User: How does an antibody grip a site where a glycine- and proline-rich loop offers mostly backbone, and the nearby helices mix hydrophobic side chains with charged ones? The target is an antibiotic biosynthesis monooxygenase from Actinomycetota, and the binder is an Fv.

Target sequence: MNHLRIAKYDVLKGTSKEVAEVAVGPGGILDIYRSMPGFQAYSLLEIDAITVMGITAWETHEEAEAATRAAAEWVATHLEGRIHRTSNEIGDSLFWEGVMSK

Starting VH and VL: VH: QVQLVQSGAEVKKPGSSVKVSCKASGYTSKSSILSWVRQAPGQGLEYLGYILAGGIYANYNEKFKGRVTITADKSTSTAYMELSSLRSEDTAVYYCARNPYYPPDPEYLNVWGQGTMVTVSS VL: DVVMTQSPLSLPVTLGQPASISCRSSQSVLSVVGINYLNWFQQRPGQSPRRLIYKASNRDSGVPDRFSGSGSGTDFTLKISRVEAEDVGVYYCMQMVQLPYTFGQGTKLEIK

Structure prediction before any mutation:
């Protein structure tokens, strides 16, 4: 697990749980990520009822950048006016310790 | 408010291809997940796949992989389904449909096209 | 593929009486976020299908409240509390939890 993309969003309409439902439902961003080369993992964190943080893991930095562009287009197409990205970072994982349940 | 208008009926020979269009008109289609479904005469419904608005991603029923291509042209609000290597069992009415799964918003109504009859006969 | 099995396939109902249609899936239709991606559609004679219910129990806009959906996991039911003449048609359940998305065989509702 080499490259993480981390993005934070304000939820302008609806709730964080509704955003998660859309993200993993039919035509959601999860389907797009699964189709992209280098995809390793995706999680959407509920920071609070109106704030979410998306975390994706990719084999290369370039793949994480492609994922950032795909996410931006998906949000602009499907969630325009419903969420707003407040930060976006891509970082190399210097280490990963632990196992998370599926 | 949103309408999906499909291209007209087609008669095709086995081995050829057909391309059906589906144009959205009326109110904006901000969340355009567009599905393609077919129905053989007297039969049930069969899912072919979907495309996202902007054409960045399409997902297909594996049974049709290699024969079906779904595309979209955002500038004309038109989607296309092309089925190649046609067989007589591909004779069906082909529907496009907007099938949102988002929490209800007045702008995310389920809408179906009128259907396009494709007849494959030798 | 997830096989969707409807029962009954033919449903004659007396006008004004309740009707119930069962849909069973060969695998759970519950997503990783705990949502049942199960739809119900109505197809009136000679018309395109129309969605009635989404996410197992949510009525679509403009669908009369005599229609209700229930169930979770693998067993789902569409109920019509009082059948009206306009309800004649074929009803389909559909799962959208995994590709290929699949429909039940259809249940033909007739007034008798």
């Amino acid at each position: 697990m080499n490259h993480l993309r981390i993005a934070k969003y304000d939820v302008l309409k609806g709730t964080s749980k509704e955003v998660a439902e859309v993200a993993v439902g039919p035509g959601g961003i999860l389907d797009i990520y699964r189709s992209m080369p280098g995809f390793q993992a995706y999680s959407l964190l509920e920071i609070d009822a109106i704030t979410v943080m998306g975390i994706t893991a990719w084999e290369t930095h370039e793949e994480a950048e492609a994922a950032t562009r795909a996410a931006a287009e998906w949000v602009a197409t499907h969630l325009e006016g419903r969420i707003h990205r407040t930060s976006n970072e891509i970082g190399d994982s210097l280490f990963w310790e632990g196992v998370m349940s599926k | 408010q949103v309408q999906l208008v499909q291209s007209g009926a087609e008669v095709k020979k086995p081995g050829s291809s057909v391309k059906v269009s589906c144009k959205a008109s009326g109110y904006t289609s901000k969340s355009s997940i567009l599905s393609w479904v077919r129905q053989a005469p007297g039969q049930g419904l069969e899912y072919l796949g979907y495309i996202l608005a902007g054409g960045i991603y399409a997902n297909y029923n594996e049974k049709f992989k290699g024969r079906v291509t779904i595309t979209a042209d955002k500038s004309t609000s038109t989607a296309y389904m092309e089925l190649s290597s046609l067989r007589s069992e591909d004779t069906a009415v082909y529907y496009c449909a907007r099938n949102p799964y988002y929490p209800p918003d007045p702008e995310y109504l389920n809408v179906w096209g009128q259907g396009t009859m494709v007849t494959v006969s030798s | 593929d997830v096989v969707m099995t409807q029962s009954p396939l033919s449903l004659p109902v007396t006008l004004g009486q309740p009707a119930s249609i069962s849909c069973r899936s060969s695998q759970s239709v519950l997503s990783v976020v705990g949502i049942n991606y199960l739809n119900w559609f109505q197809q009136r004679p000679g018309q395109s299908p129309r969605r009635l219910i989404y996410k197992a129990s949510n009525r679509d806009s403009g669908v009369p409240d005599r229609f209700s959906g229930s169930g979770s996991g693998t067993d789902f039911t569409l109920k019509i509390s009082r059948v009206e003449a306009e309800d004649v048609g074929v009803y389909y359940c559909m799962q959208m939890v995994q590709l290929p998305y699949t429909f039940g065989q259809g249940t033909k509702l007739e007034i008798k």

Reply: It has to cover the nonpolar surface while giving buried polar groups partners in place of water. All structures and binding effects here come from a model's assessment of predicted interfaces, not from measurement. Numbering is sequential along each chain; antibody residues carry VH or VL, and unprefixed residues belong to the target.

User: What happens with VH L52Y and VL I35N?

Reply: VH Leu52 rests against Gly27, Ile32 and His78, and VL Ile35 against Glu21. The candidate comes out behind in the prediction, so the starting design remains the parent sequence, the best so far and the base for further mutations. The model cannot place this candidate reliably, leaving no contacts to explain the loss.

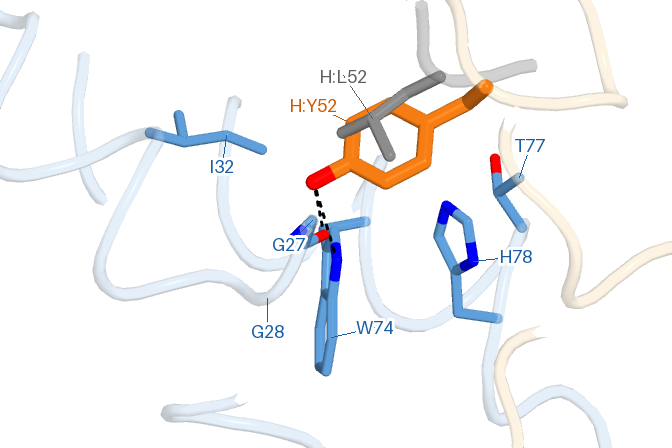
VH L52Y is shown near Gly27, Ile32 and His78, with the old side chain gray, the new one orange and target residues blue. These views use one predicted model apiece and draw its polar contacts as dashes; the discussion ignores those that don't recur across predictions.

User: What about VH A53S with VH P104D?

Reply: VH Ala53 grazes Thr77 and His78, while VH Pro104 has no lasting contact. The modelled interaction gets much stronger, and both mutations enter the parent sequence. VH Ser53 makes a backbone hydrogen bond with His78, and VH Asp104 forms a salt bridge with Arg82. VH Tyr101 also trades packing on Pro26 for a hydrogen bond to the Gly27 backbone. Pairing a carboxylate with arginine plausibly helps, though neither mutation is tested alone.

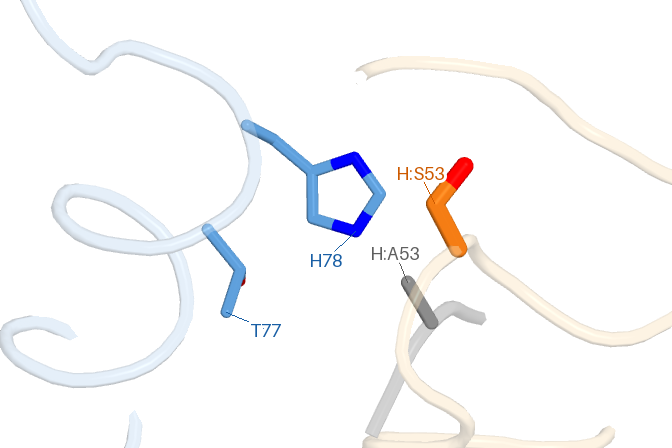
VH A53S is shown beside Thr77 and His78.

User: And VH Y57K with VH Y101T?

Reply: VH Tyr57 lies across Asp31, Ile32 and Ser35 and hydrogen-bonds to the Asp31 backbone. VH Tyr101 contacts Val22, Gly27, Trp74 and His78, with hydrogen bonds to Trp74 and the Gly27 backbone. This pair is expected to reduce affinity sharply. VH Lys57 keeps only Ile32, and VH Thr101 just brushes Pro26. Losing broad ring packing is a likely cost, but either position could be responsible.

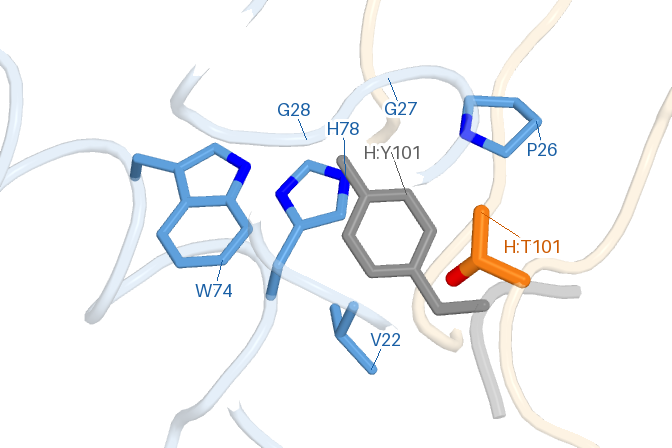
VH Y101T is shown among Val22, Pro26, Gly27, Trp74 and His78.

User: How do VH L52G and VL Y101K fare?

Reply: Both original residues cover the target's loop, VH Leu52 at Gly27 and VL Tyr101 at Pro26. The candidate falls far behind in the prediction. It has no dependable pose, so the idea that glycine leaves a gap and lysine covers proline poorly remains a guess.

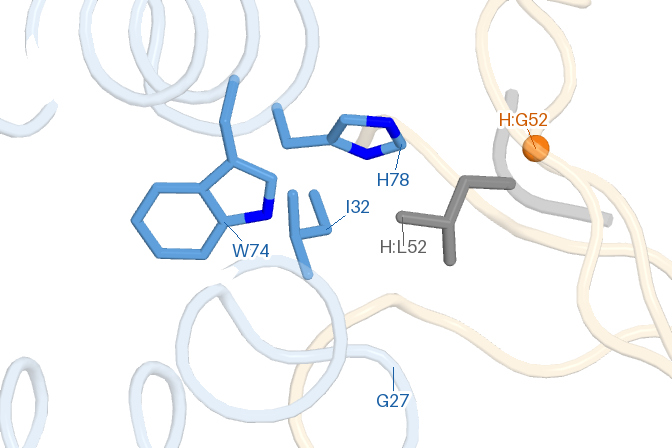
VH L52G, overlaid on the parent's pose, is shown near Gly27, Ile32, Trp74 and His78.

User: What do VH Y57S and VL Y37A do?

Reply: VH Tyr57 covers Asp31, Ile32 and Ser35, and VL Tyr37 lies on Gly25 and Pro26. The modelled interaction gets much weaker. Neither replacement keeps a stable contact, although VH Lys30 gains a backbone hydrogen bond with His78. Serine and alanine are probably too short to reach the surfaces that the rings cover.

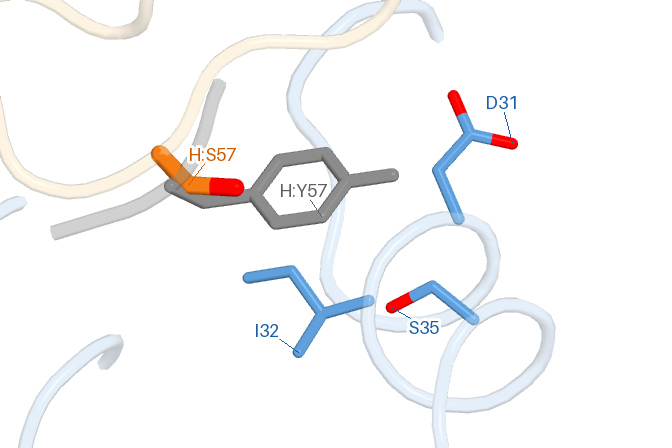
VH Y57S is shown opposite Asp31, Ile32 and Ser35.

User: How about VH Y50R with VH Y57G?

Reply: VH Tyr50 touches Gly27 and hydrogen-bonds to Asp31, whose backbone is held by VH Tyr57. The candidate comes out behind in the prediction. VH Arg50 forms a salt bridge with Asp31, while VH Gly57 scarcely reaches Ile32. The new charge pair apparently does not repay the lost aromatic packing.

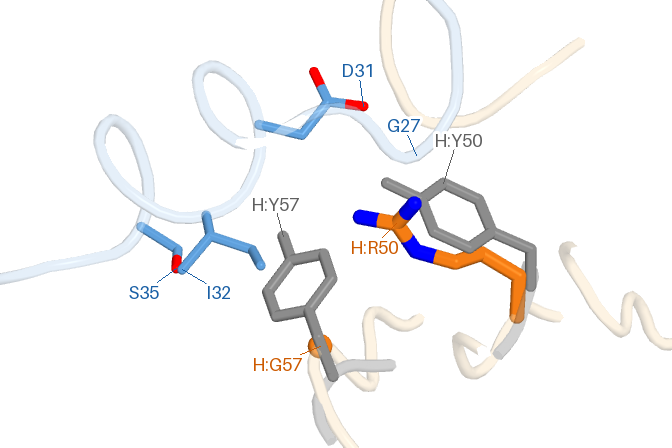
VH Y57G and VH Y50R are shown with Gly27, Asp31, Ile32 and Ser35.

User: What if VH Y57S is paired with VL V33S?

Reply: VH Tyr57 spans Asp31, Ile32 and Ser35, and VL Val33 sits against Ala20 and Val24. A large reduction in affinity is expected. VH Ser57 only skims Ile32, VL Ser33 only skims Glu21 and Val24, and VH Ile56 loses Trp74. Small polar side chains seem poor covers for these helical patches.

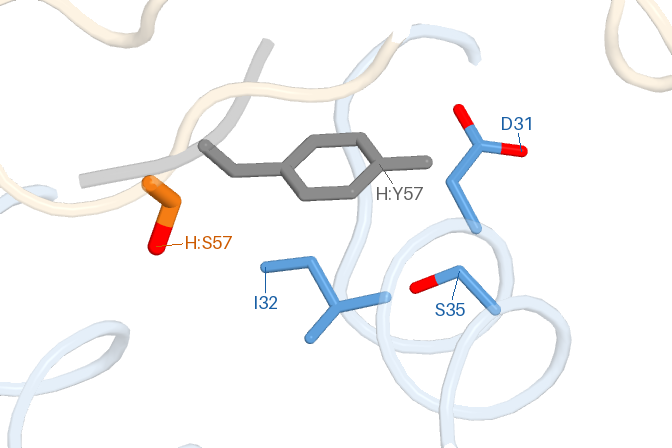
VH Y57S is shown beside Asp31, Ile32 and Ser35.

User: What comes of VH L52H and VH D104I?

Reply: VH Leu52 contacts Gly27, and VH Asp104 pairs with Arg82. The modelled interaction becomes far weaker. Yet VH His52 hydrogen-bonds to the Gly27 backbone and meets Ile32 and His78. VH Ile104 merely grazes Glu18, VH Asp105 takes over Arg82, and VH Tyr57 loses Ser35. These contacts do not readily explain so large a loss, though partly burying histidine may carry a cost.

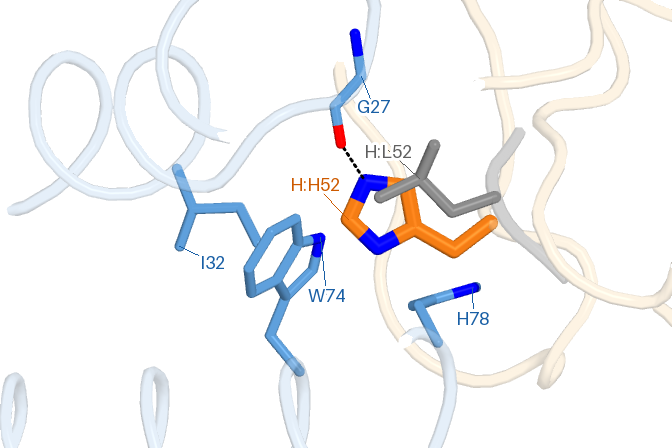
VH L52H is shown with Gly27, Ile32, Trp74 and His78.

User: And VH Y101I together with VH Y102L?

Reply: In CDR-H3, VH Tyr101 packs against Val22 and His78 and hydrogen-bonds to Gly27 and Trp74, while VH Tyr102 contacts Val22, Leu79 and Arg82. The candidate comes out ahead in the prediction and becomes the parent sequence. VH Ile101 touches the target only lightly, VH Leu102 keeps Val22 and Arg82, and VH Ser31 gains a hydrogen bond to His78. The thinner CDR-H3 contacts do not explain the gain; perhaps smaller hydrophobic side chains let neighboring loops settle better.

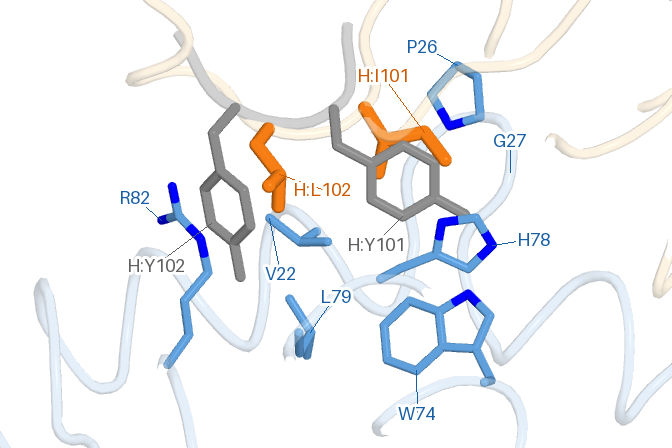
VH Y101I and VH Y102L are shown near Val22, Gly27, Trp74, His78 and Arg82.

User: What about VH S53Y with VH L102Y?

Reply: VH Ser53 has its backbone hydrogen bond with His78, and VH Leu102 rests on Val22 and Arg82. The mutations are expected to reduce affinity greatly. VH Tyr102 adds Leu79 and a hydrogen bond to Arg82, but VH Tyr53 loses the His78 bond, and VH Asp104 comes close to the likewise negative Glu18. The added bulk may shift the loops unfavorably.

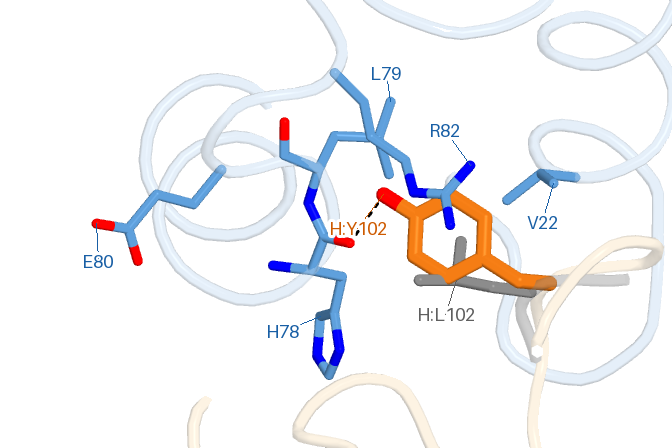
VH L102Y is shown alongside Val22, Leu79 and Arg82.

User: How does the candidate with VH S31N and VH L102F do?

Reply: VH Ser31 touches and hydrogen-bonds to His78, while VH Leu102 contacts Val22 and Arg82. It lands far behind in the prediction. VH Asn31 bonds to the His78 backbone and VH Phe102 adds Leu79, but VH Ser53 loses its His78 bond, VH Ile56 leaves Trp74, and VH Tyr57 stops packing against Asp31. Fitting the larger residues seems to loosen CDR-H2.

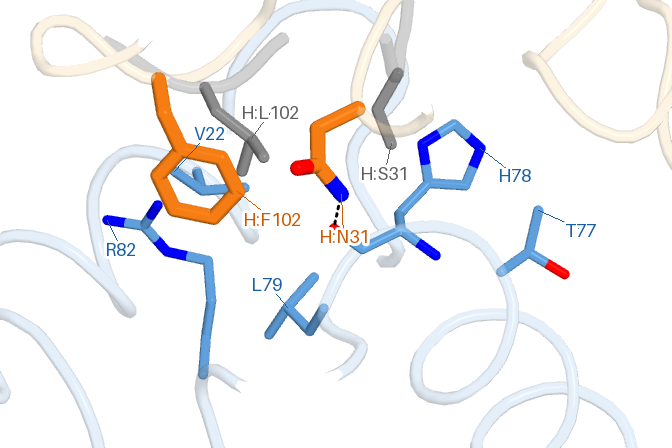
VH L102F and VH S31N are shown with Val22, His78, Leu79 and Arg82.

User: What follows from VH L52S and VH P103Y?

Reply: VH Leu52 lies against Gly27 and His78, and VH Pro103 against Val22. The modelled interaction gets weaker. VH Tyr103 keeps Val22 and hydrogen-bonds to Glu18 and the Lys13 backbone. However, VH Ser52 hardly reaches His78, and VH Tyr57 loses packing on Asp31 and Ser35. New bonds at the edge probably fail to offset the loosened CDR-H2.

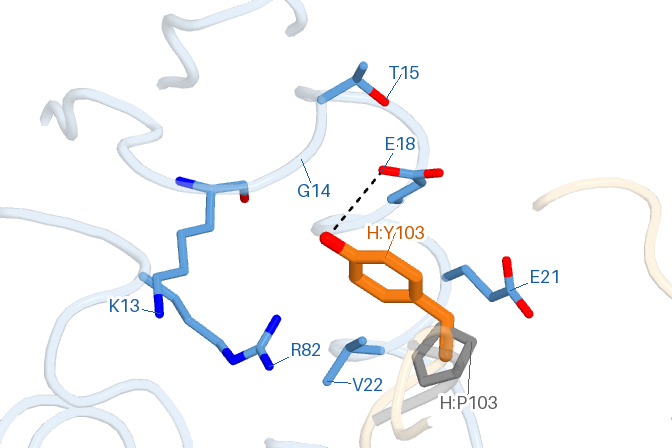
VH P103Y is shown near Lys13, Glu18 and Val22.

User: And VH S31N with VL Y37K?

Reply: VH Ser31 hydrogen-bonds to His78, and VL Tyr37 covers Gly25 and Pro26. This combination is expected to reduce affinity. VH Asn31 retains a bond to His78, although VH Ser53 loses its own, and VL Lys37 only brushes Glu21. Uncovering the loop is a likely cost, since flexible lysine lacks a flat face to lay against glycine and proline.

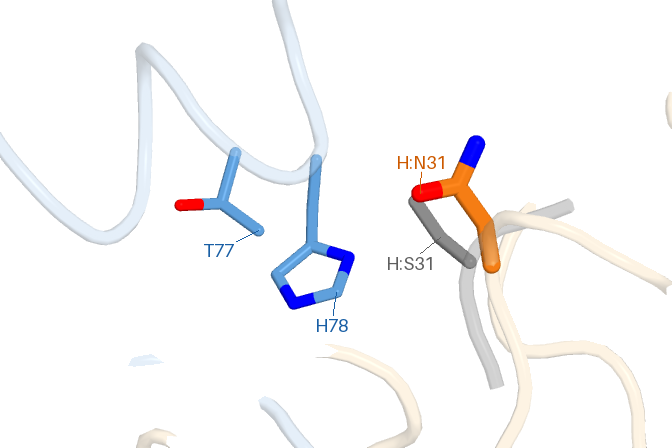
VH S31N is shown next to Thr77 and His78.

User: What happens with VH L34V and VL V32P?

Reply: VH Leu34 makes no persistent target contact, and VL Val32 touches Val24. The modelled interaction gets stronger, and both mutations join the parent sequence. VH Val34 still has no stable contact, and VL Pro32 keeps Val24. Elsewhere, VH Tyr50 gains a hydrogen bond to the Gly27 backbone and VH Ile56 reaches Thr77, although VH Ser53 loses its His78 bond and VH Asp104 nears Glu18. The benefit looks indirect, perhaps from proline stiffening CDR-L1 or valine adjusting the packing beneath CDR-H1.

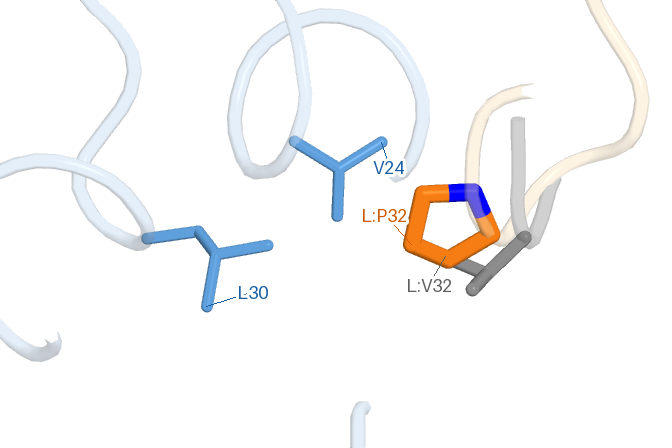
VL V32P is shown with Val24 and Leu30.

User: How about VH L102A with VH D104K?

Reply: VH Leu102 contacts Val22 and Arg82, while VH Asp104 pairs with Arg82 but sits near Glu18. The candidate comes out behind in the prediction. VH Ala102 makes only glancing contact, and VH Lys104 finds no steady partner. Relieving the repulsion from Glu18 apparently cannot make up for the lost salt bridge and packing.

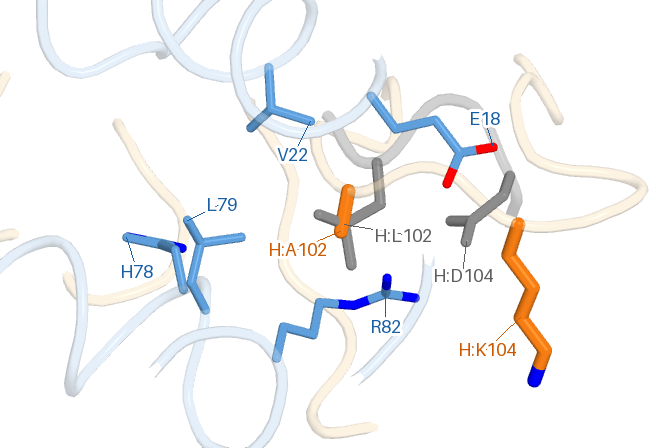
VH L102A and VH D104K are shown near Glu18, Val22 and Arg82.

User: Which design is best overall?

Reply: The one carrying VH L34V, A53S, Y101I, Y102L and P104D, plus VL V32P. It comes out far ahead of the start in the prediction, with a confidently modelled interface.

Final VH and VL: VH: QVQLVQSGAEVKKPGSSVKVSCKASGYTSKSSIVSWVRQAPGQGLEYLGYILSGGIYANYNEKFKGRVTITADKSTSTAYMELSSLRSEDTAVYYCARNPILPDDPEYLNVWGQGTMVTVSS VL: DVVMTQSPLSLPVTLGQPASISCRSSQSVLSPVGINYLNWFQQRPGQSPRRLIYKASNRDSGVPDRFSGSGSGTDFTLKISRVEAEDVGVYYCMQMVQLPYTFGQGTKLEIK

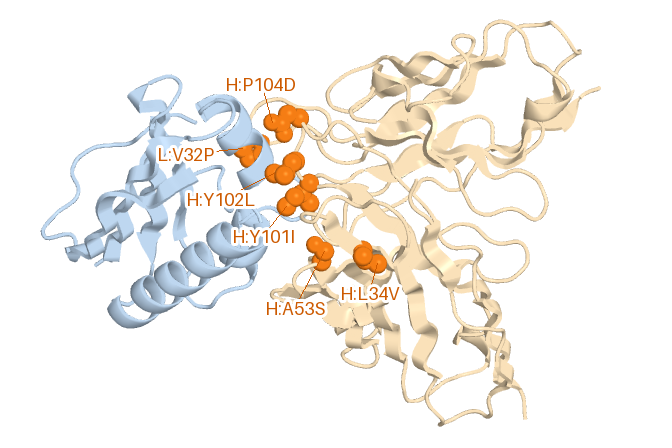
The final complex is shown with the target pale blue, the binder pale orange and the side chains that differ from the start as orange spheres.

User: So what does this target want from a binder?

Reply: The predictions favor aromatic cover over the Gly25 to Gly27 loop, from VL Tyr37, VL Tyr101 and VH Tyr50, with VH Tyr57 on Asp31 and Ile32. They favor medium-sized aliphatic side chains at VH Leu52, against Gly27 and His78, and at VH Leu102, against Val22 and Arg82. Compact nonpolar VL Pro32 and VL Val33 cover Val24. The favored polar partners are VH Ser31 for His78 and VH Asp104 for Arg82. VH Ile56 on Trp74 and the salt bridge from VL Lys55 to Glu21 also form part of the interface, but are never varied.

Because mutations come in pairs, each preference is an inference. The predictions disfavor candidates that replace those tyrosines with small or charged residues, swap either leucine for something tiny or aromatic, or remove the carboxylate of VH Asp104. They also argue against accepting a new hydrogen bond at the price of packing elsewhere.